Designing a nanobody against a DUF3471 domain-containing protein

How can a binder cover greasy side chains while satisfying the polar groups beside them? This site on a DUF3471 domain-containing protein from Telluribacter poses that problem. Its loops and strands mix tyrosine, methionine, leucine and isoleucine with amides, acids and exposed backbone. All structures and effects on binding described here are computed estimates, not measurements.

Target sequence: MKKLTLLLLLIWSAAQSQSVTTNNNSAPHKVEDYAGTYQFKDNEYLTNFVVKVTDGALYGEADGNGANKLLPQDQPDVFKSTSQYGSIITFRRDPTSKKVTGLVLRIMDTDMVAERKE

Starting nanobody: QVQLQESGGGLVQAGDSLRLSCAASGRTTSSYSMGWFRQAPGKEREFVAGIDRLFGMTHYADFVKGRFTISRDNVKNTVYLQMNSLKPEDTAVYYCAARKGALFDANADKYDYWGQGTQVTVSS

A model of the two together, with the target as the first chain:
Amino acid sequence: MKKLTLLLLLIWSAAQSQSVTTNNNSAPHKVEDYAGTYQFKDNEYLTNFVVKVTDGALYGEADGNGANKLLPQDQPDVFKSTSQYGSIITFRRDPTSKKVTGLVLRIMDTDMVAERKE
Amino acid sequence: QVQLQESGGGLVQAGDSLRLSCAASGRTTSSYSMGWFRQAPGKEREFVAGIDRLFGMTHYADFVKGRFTISRDNVKNTVYLQMNSLKPEDTAVYYCAARKGALFDANADKYDYWGQGTQVTVSS
Repeated sequence: MKKLTLLLLLIWSAAQSQSVTTNNNSAPHKVEDYAGTYQFKDNEYLTNFVVKVTDGALYGEADGNGANKLLPQDQPDVFKSTSQYGSIITFRRDPTSKKVTGLVLRIMDTDMVAERKE
Repeated sequence: QVQLQESGGGLVQAGDSLRLSCAASGRTTSSYSMGWFRQAPGKEREFVAGIDRLFGMTHYADFVKGRFTISRDNVKNTVYLQMNSLKPEDTAVYYCAARKGALFDANADKYDYWGQGTQVTVSS
């Protein structure tokens, strides 16, 4: 049985008061899960997206254009950039390992897919 | 590698309009994010308007307040700055600039290619 140690901070008190509400989808995700370099595939505009953690917050930087804070959204793994593009970043996870493997960067009506470098 | 030449500056009265042109040679403007900057005497160069390479999205400095419009004509390989409702505080040398990055950037240090500038003078 996997330990749910990460779930103990804020969710511990909520999980203790709710007899049926424990699963990985309600667990807080560690911001470190997202850090890394992501490479866009078959994209004439962008080459990479670098995600870093600074003071517990996520920052994303496309092609060296300056880092922008990534604000958590209601859906897990979804963030809104503070950039003037207002991009939405949706991180992708392997369904078995739950590791972050890539992201989709949405600007306006265009989705740009990036894979974690490896 | 791209060469930029501004034109269309001059002396005008407050309330008048001017259209600046930035003709490019060597490379097409569609290969760059393009910007207009200005520099008044004794002041730092400041961003005015930009059109990015990503989707041709336009960006404006807050002081523009809808008075200026940047556009790109790929057939003529030229970027324009339409300036309406000009004010004396718009008096400056206006520069056209280009950068390879696909995204907009207001920081002049991020631009690799610059024109020589065109003077705009707005009298009260």

Residues are numbered sequentially along each chain, not by an antibody scheme. Mutations are always in the binder, which initially meets the target through its CDR2 and CDR3 loops.

Trial 1 makes F104L/A106S in CDR3. F104 lies against target Q84 and Y85 and hydrogen-bonds to Y85 through its backbone, while A106 has no stable contact. Is this variant expected to lose affinity?

Prediction: Yes, affinity is lost, and the starting design stays. No reliable pose emerges, so contacts cannot explain the loss.

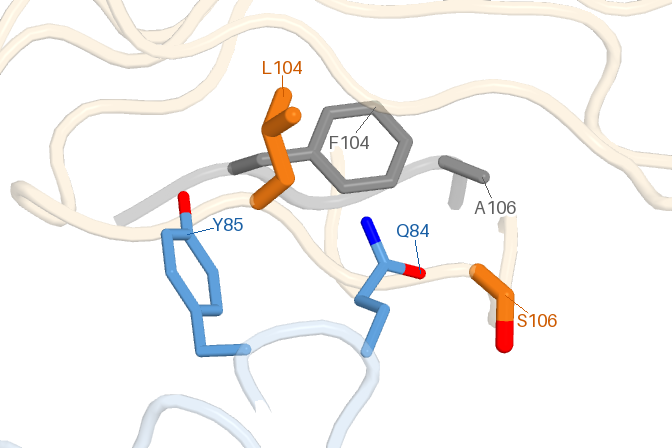
F104L/A106S near target Q84 and Y85, with old side chains gray, new ones orange and target residues blue. The close-ups each come from a single predicted structure, whose polar contacts are dashed; some don't hold up in repeat predictions, and the text doesn't count them.

Trial 2 makes D52F/L54N in CDR2. D52 touches and hydrogen-bonds to target Y85, and L54 rests on Y45 and Y85. If we swap these in, does the modelled binder hold on differently?

Prediction: Yes, it loses hold, and the mutations are dropped. Its placement is uncertain. Phenylalanine cannot make aspartate's hydrogen bond, and asparagine is less suited to covering aromatic rings, so either could be responsible.

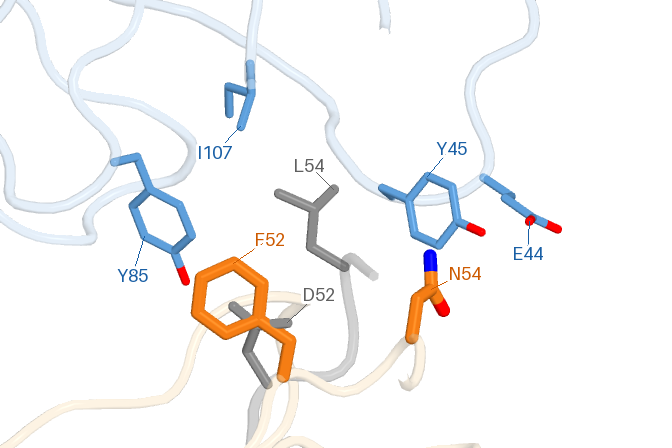
D52F/L54N laid onto the earlier pose, near target E44, Y45, Y85 and I107.

Trial 3 makes L54M/A106S, changing the leucine on those two tyrosines and the noncontacting alanine. How does its predicted affinity compare with the starting design's?

Prediction: It outperforms the start and becomes the best design so far. M54 keeps target Y45 and trades Y85 for M112, perhaps because methionine is longer and more flexible. S106 has no lasting contact. Binder F55 shifts from target T110 to Y85, binder K110 bonds to the target G64 backbone, and binder R53 loses its bond to E44. Neither mutation is tested alone.

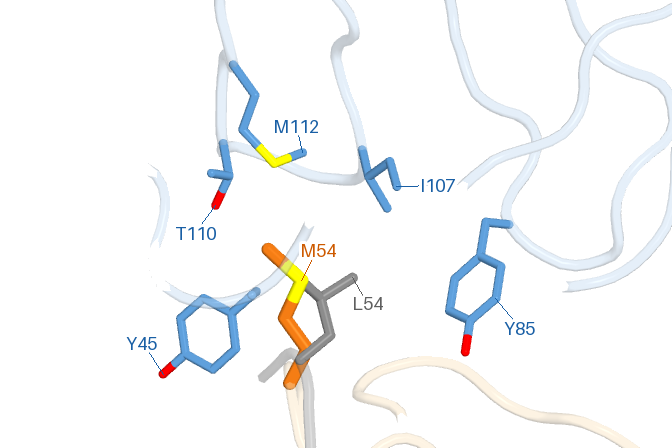
L54M among target Y45, Y85, I107, T110 and M112.

Trial 4 makes M57S/D105L. M57 in CDR2 leans on target Y85, and D105 in CDR3 grazes N65. Is this pair a predicted gain of affinity?

Prediction: Yes, affinity improves, and both are kept. S57 only brushes target M108, but L105 settles against N65 and binder L103 reaches I107. Binder H59 and K110 lose their hydrogen bonds. Replacing a charge that is costly to bury with nonpolar packing may help, though the smaller residue at 57 could also contribute.

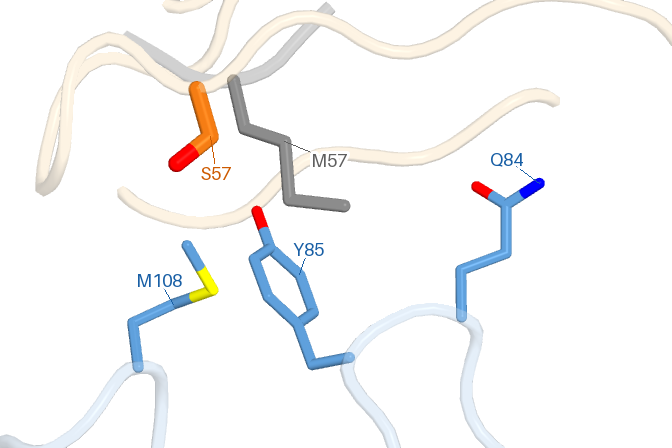
M57S near target Q84, Y85 and M108.

Trial 5 makes R99Y/D109E in CDR3. R99 hydrogen-bonds to target N65, while D109 has no regular partner. How does the variant fare against the best design so far?

Prediction: It fares about equally and is not adopted. Neither new residue makes a steady contact, suggesting that arginine's bond is dispensable here.

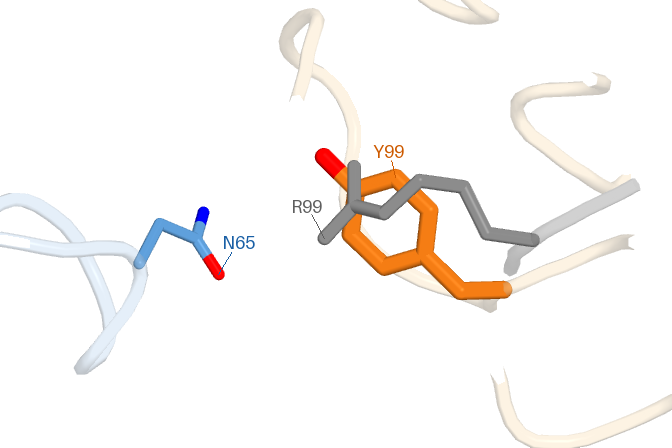
R99Y beside target N65.

Trial 6 makes S33T/F104L/L105P. S33 in CDR1 has no stable contact, F104 lies on target Q84 and Y85, and L105 touches N65. Does the variant lose computed affinity?

Prediction: Yes, affinity falls, and it is set aside. L104 bonds through its backbone to target Q84 and Y85 but lacks the ring's packing, a possible cost. P105 stays on N65. New contacts from binder H59 and K110 apparently do not compensate.

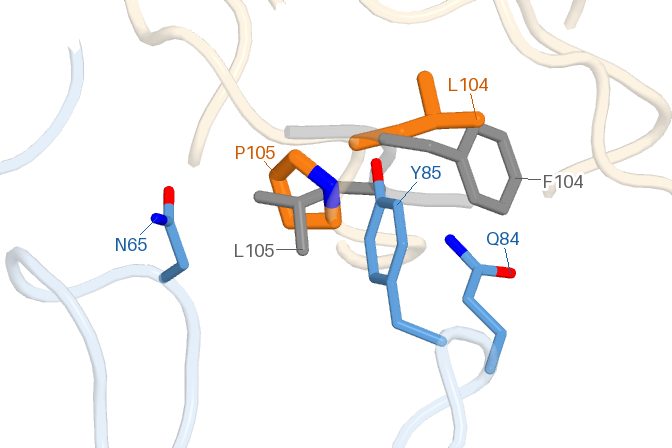
F104L/L105P near target N65, Q84 and Y85.

Trial 7 makes F55W/S57I in CDR2. F55 nestles among target Y85, I107, M108 and T110, and S57 skims M108. With these swapped in, is the binder expected to hold on differently?

Prediction: Yes, it holds far less well, and neither mutation is kept. No dependable pose is found. Two enlarged side chains may crowd the patch around target M108.

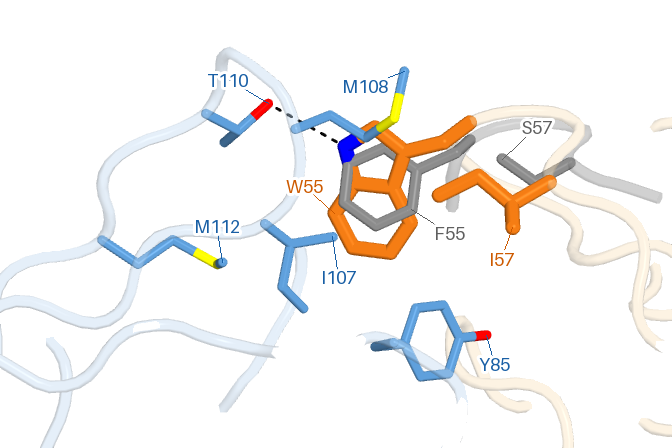
F55W/S57I with target Y85, I107, M108, T110 and M112.

Trial 8 makes S57V/R99Y/L105V. S57 is just within reach of target M108, while R99 bonds to N65 and L105 rests against it. How does predicted affinity compare with the best design so far?

Prediction: It matches closely, so nothing is carried forward. V57 presses on target M108, Y99 bonds to N65 and V105 touches it. Binder H59 adds hydrogen bonds to Q84 and Y85, and binder K110 to the G64 backbone. Extra bonds need not bring a gain, possibly because they replace bonds to water.

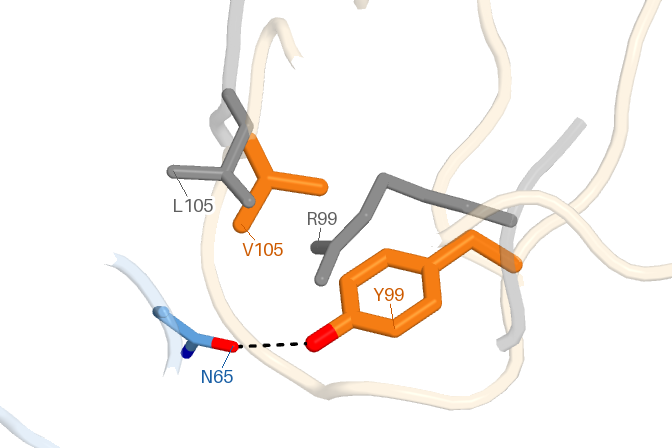
R99Y/L105V around target N65.

Trial 9 makes T29I/R99Y. T29 in CDR1 has no consistent contact, and R99 bonds to target N65. Do these mutations raise modelled affinity?

Prediction: No, affinity is about unchanged, and they are not adopted. I29 finds no partner, and Y99 takes over the bond to target N65, apparently an even exchange.

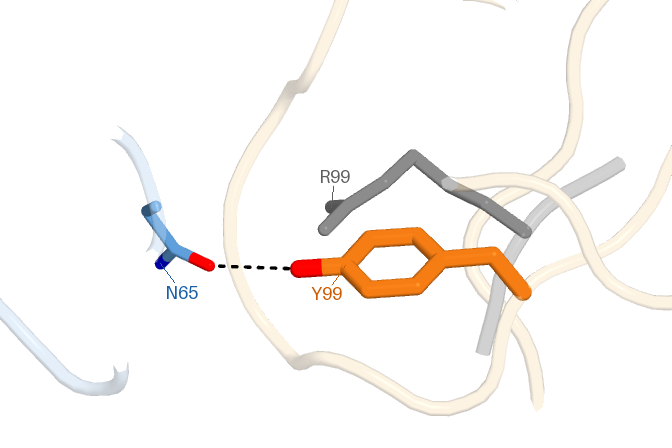
R99Y with target N65.

Trial 10 makes F104H/L105F. F104 covers target Q84 and Y85, and L105 meets N65. How does this variant fare against the best design so far?

Prediction: It fares far worse and is discarded. It cannot be placed with confidence. Histidine may be too polar at 104, or phenylalanine too bulky at 105.

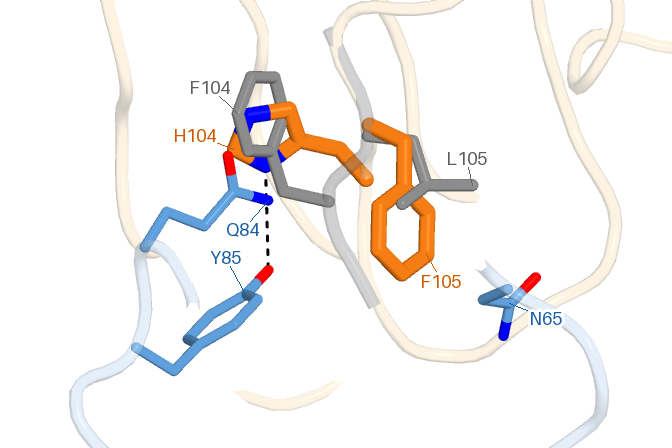
F104H/L105F near target N65, Q84 and Y85.

Trial 11 makes R99Y/F104L/L105P. R99 and L105 both contact target N65, and F104 sits against Q84 and Y85. Is the variant predicted to lose affinity?

Prediction: No, it gains affinity and becomes the best design so far. Y99 both bonds to and lies against target N65, P105 also touches N65, and the L104 backbone bonds to Q84 and Y85. Binder H59 meets Q84, binder K110 touches G64 and bonds to the D63 backbone, and binder F55 leaves Y85.

F104L/L105P did worse when paired with S33T, and earlier variants carrying R99Y were neutral. The mutations may therefore cooperate, perhaps with proline shaping the loop so that the tyrosine ring can pack.

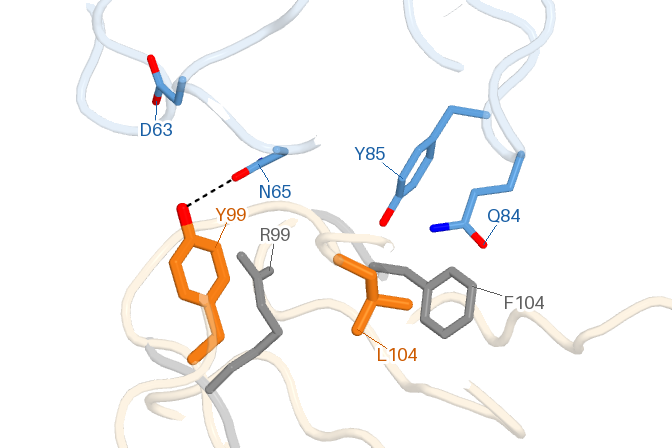
R99Y/F104L with target D63, N65, Q84 and Y85.

Trial 12 makes S57K/L104I/P105I. S57 now grazes target Y85, the L104 backbone bonds to Q84 and Y85, and P105 rests on N65. Does this swap alter the binder's predicted hold?

Prediction: Yes, it loses hold badly, and the variant is dropped. Yet K57 lies on target Y85 and M108, I104 adds packing on Y85, and I105 keeps N65. Binder K110 moves its bond from D63 to G64. These contacts do not explain the large loss, though burying lysine or losing proline's rigidity might.

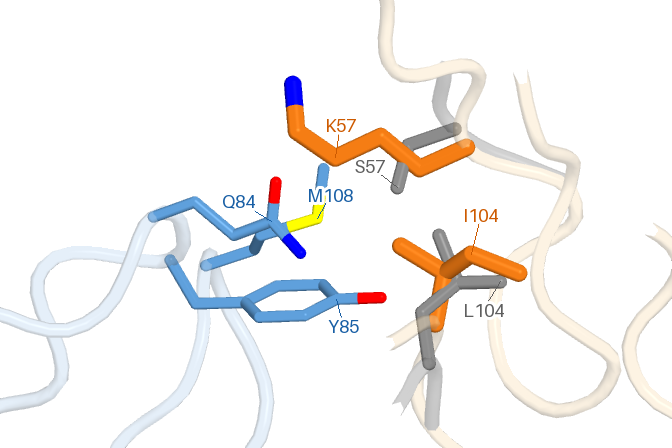
S57K/L104I near target Q84, Y85 and M108.

Trial 13 makes S33T/G56S, in CDR1 and CDR2. Neither original residue steadily touches the target. How does computed affinity compare with the best design so far?

Prediction: It outperforms that design, and both mutations are kept. The new residues also lack stable contacts. Binder L104 exchanges its bond to target Q84 for packing, and binder K110 loses its bond to D63. The contacts offer no clear explanation, but an indirect effect on loop shape is plausible.

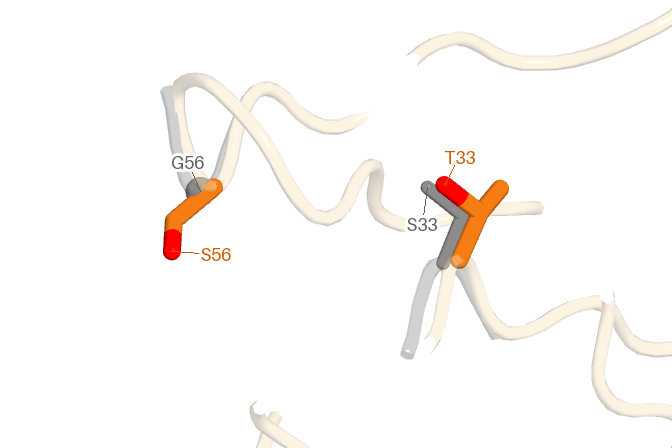
S33T/G56S, with no target residue close enough to be drawn.

Trial 14 makes Y99R/L103R in CDR3. Y99 touches and bonds to target N65, and L103 is tucked against L46 and Y85. Is this an expected gain of affinity?

Prediction: No, it reduces affinity greatly and is not kept. The pose is unresolved. Since earlier designs tolerate R99, the likelier cause is the charge at 103, facing a hydrophobic patch.

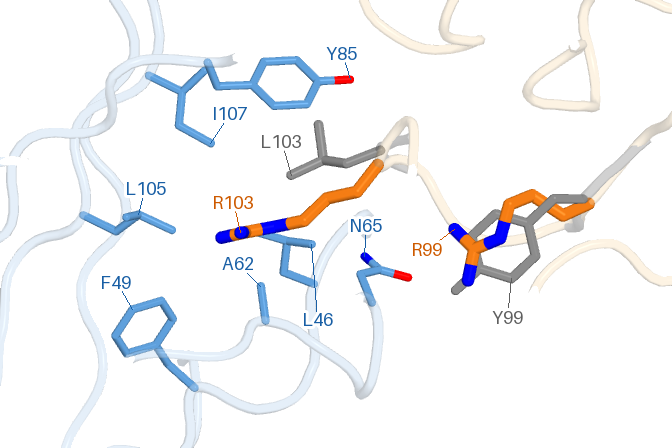
Y99R/L103R laid onto the earlier pose, with target residues including L46, F49, N65, Y85 and I107.

Trial 15 makes Y99Q/L104F/P105T. Y99 and P105 lie against target N65, and L104 against Q84 and Y85. How does the variant fare beside the best design so far?

Prediction: It fares much worse and is set aside. F104 holds target Y85, but Q99 has no steady contact, T105 scarcely reaches N65, and binder S106 loses its hydrogen bonds to the N65 backbone. Loosening around N65 probably outweighs the contacts gained by binder H59 and L103.

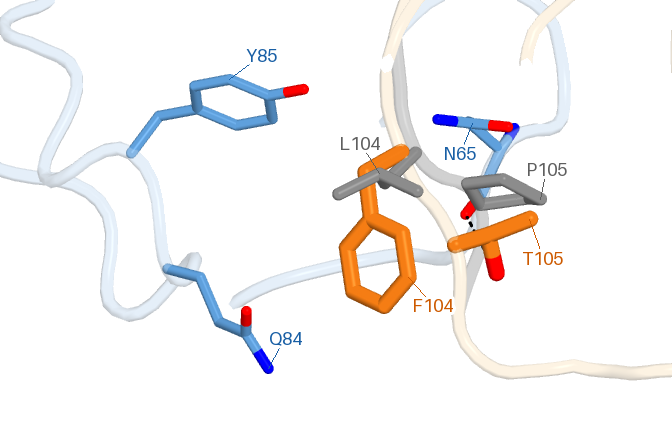
L104F/P105T near target N65, Q84 and Y85.

Trial 16 makes H59N/L103I. H59 in CDR2 leans on target Q84 and Y85, and L103 on L46 and Y85. Does the variant lose predicted affinity?

Prediction: Yes, a great deal, and it is dropped. N59 touches and bonds to target Q84 but leaves Y85, I103 keeps leucine's partners, and binder K110 regains its bond to D63. Losing histidine's ring against Y85 may matter, as may isoleucine's different branching.

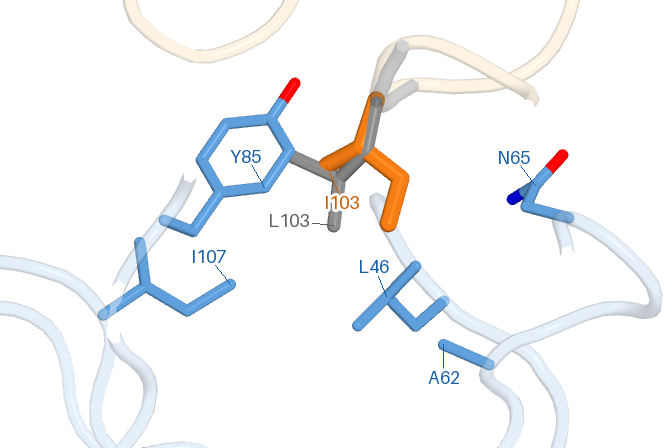
L103I among target L46, A62, N65, Y85 and I107.

The overall best design comes from trial 13 and carries S33T/L54M/G56S/M57S/R99Y/F104L/D105P/A106S. It is predicted to bind far better than the start, with a confidently modelled interface.

Final sequence: QVQLQESGGGLVQAGDSLRLSCAASGRTTSSYTMGWFRQAPGKEREFVAGIDRMFSSTHYADFVKGRFTISRDNVKNTVYLQMNSLKPEDTAVYYCAAYKGALLPSNADKYDYWGQGTQVTVSS

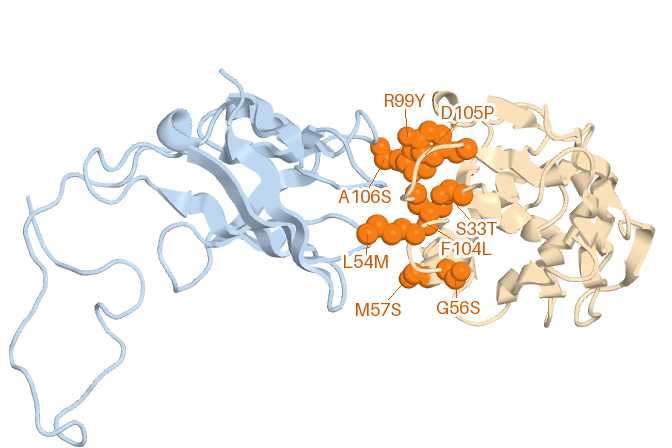
The final complex, with the target pale blue, the binder pale orange and side chains that differ from the start as orange spheres.

The predictions favor a binder that surrounds target Y85, with hydrogen bonds from D52 and the backbone at 104, and packing from H59, L103 and L104. Nonpolar side chains cover the neighboring surface: binder M54 on Y45 and M112, A102 on Y45, and F55 on I107, M108 and T110. Target N65 is a second anchor, best served by binder Y99, P105 and S106 together. Small or modest side chains suit binder position 57.

The predictions disfavor variants with positive charge at binder 57 or 103, larger aromatic residues at 52, 55 or 105, polar replacements at 54 or 104, or looser contact with target N65. Even the mild-looking H59N/L103I is costly. Because these mutations come in groups, each warning applies most firmly to the combination tried.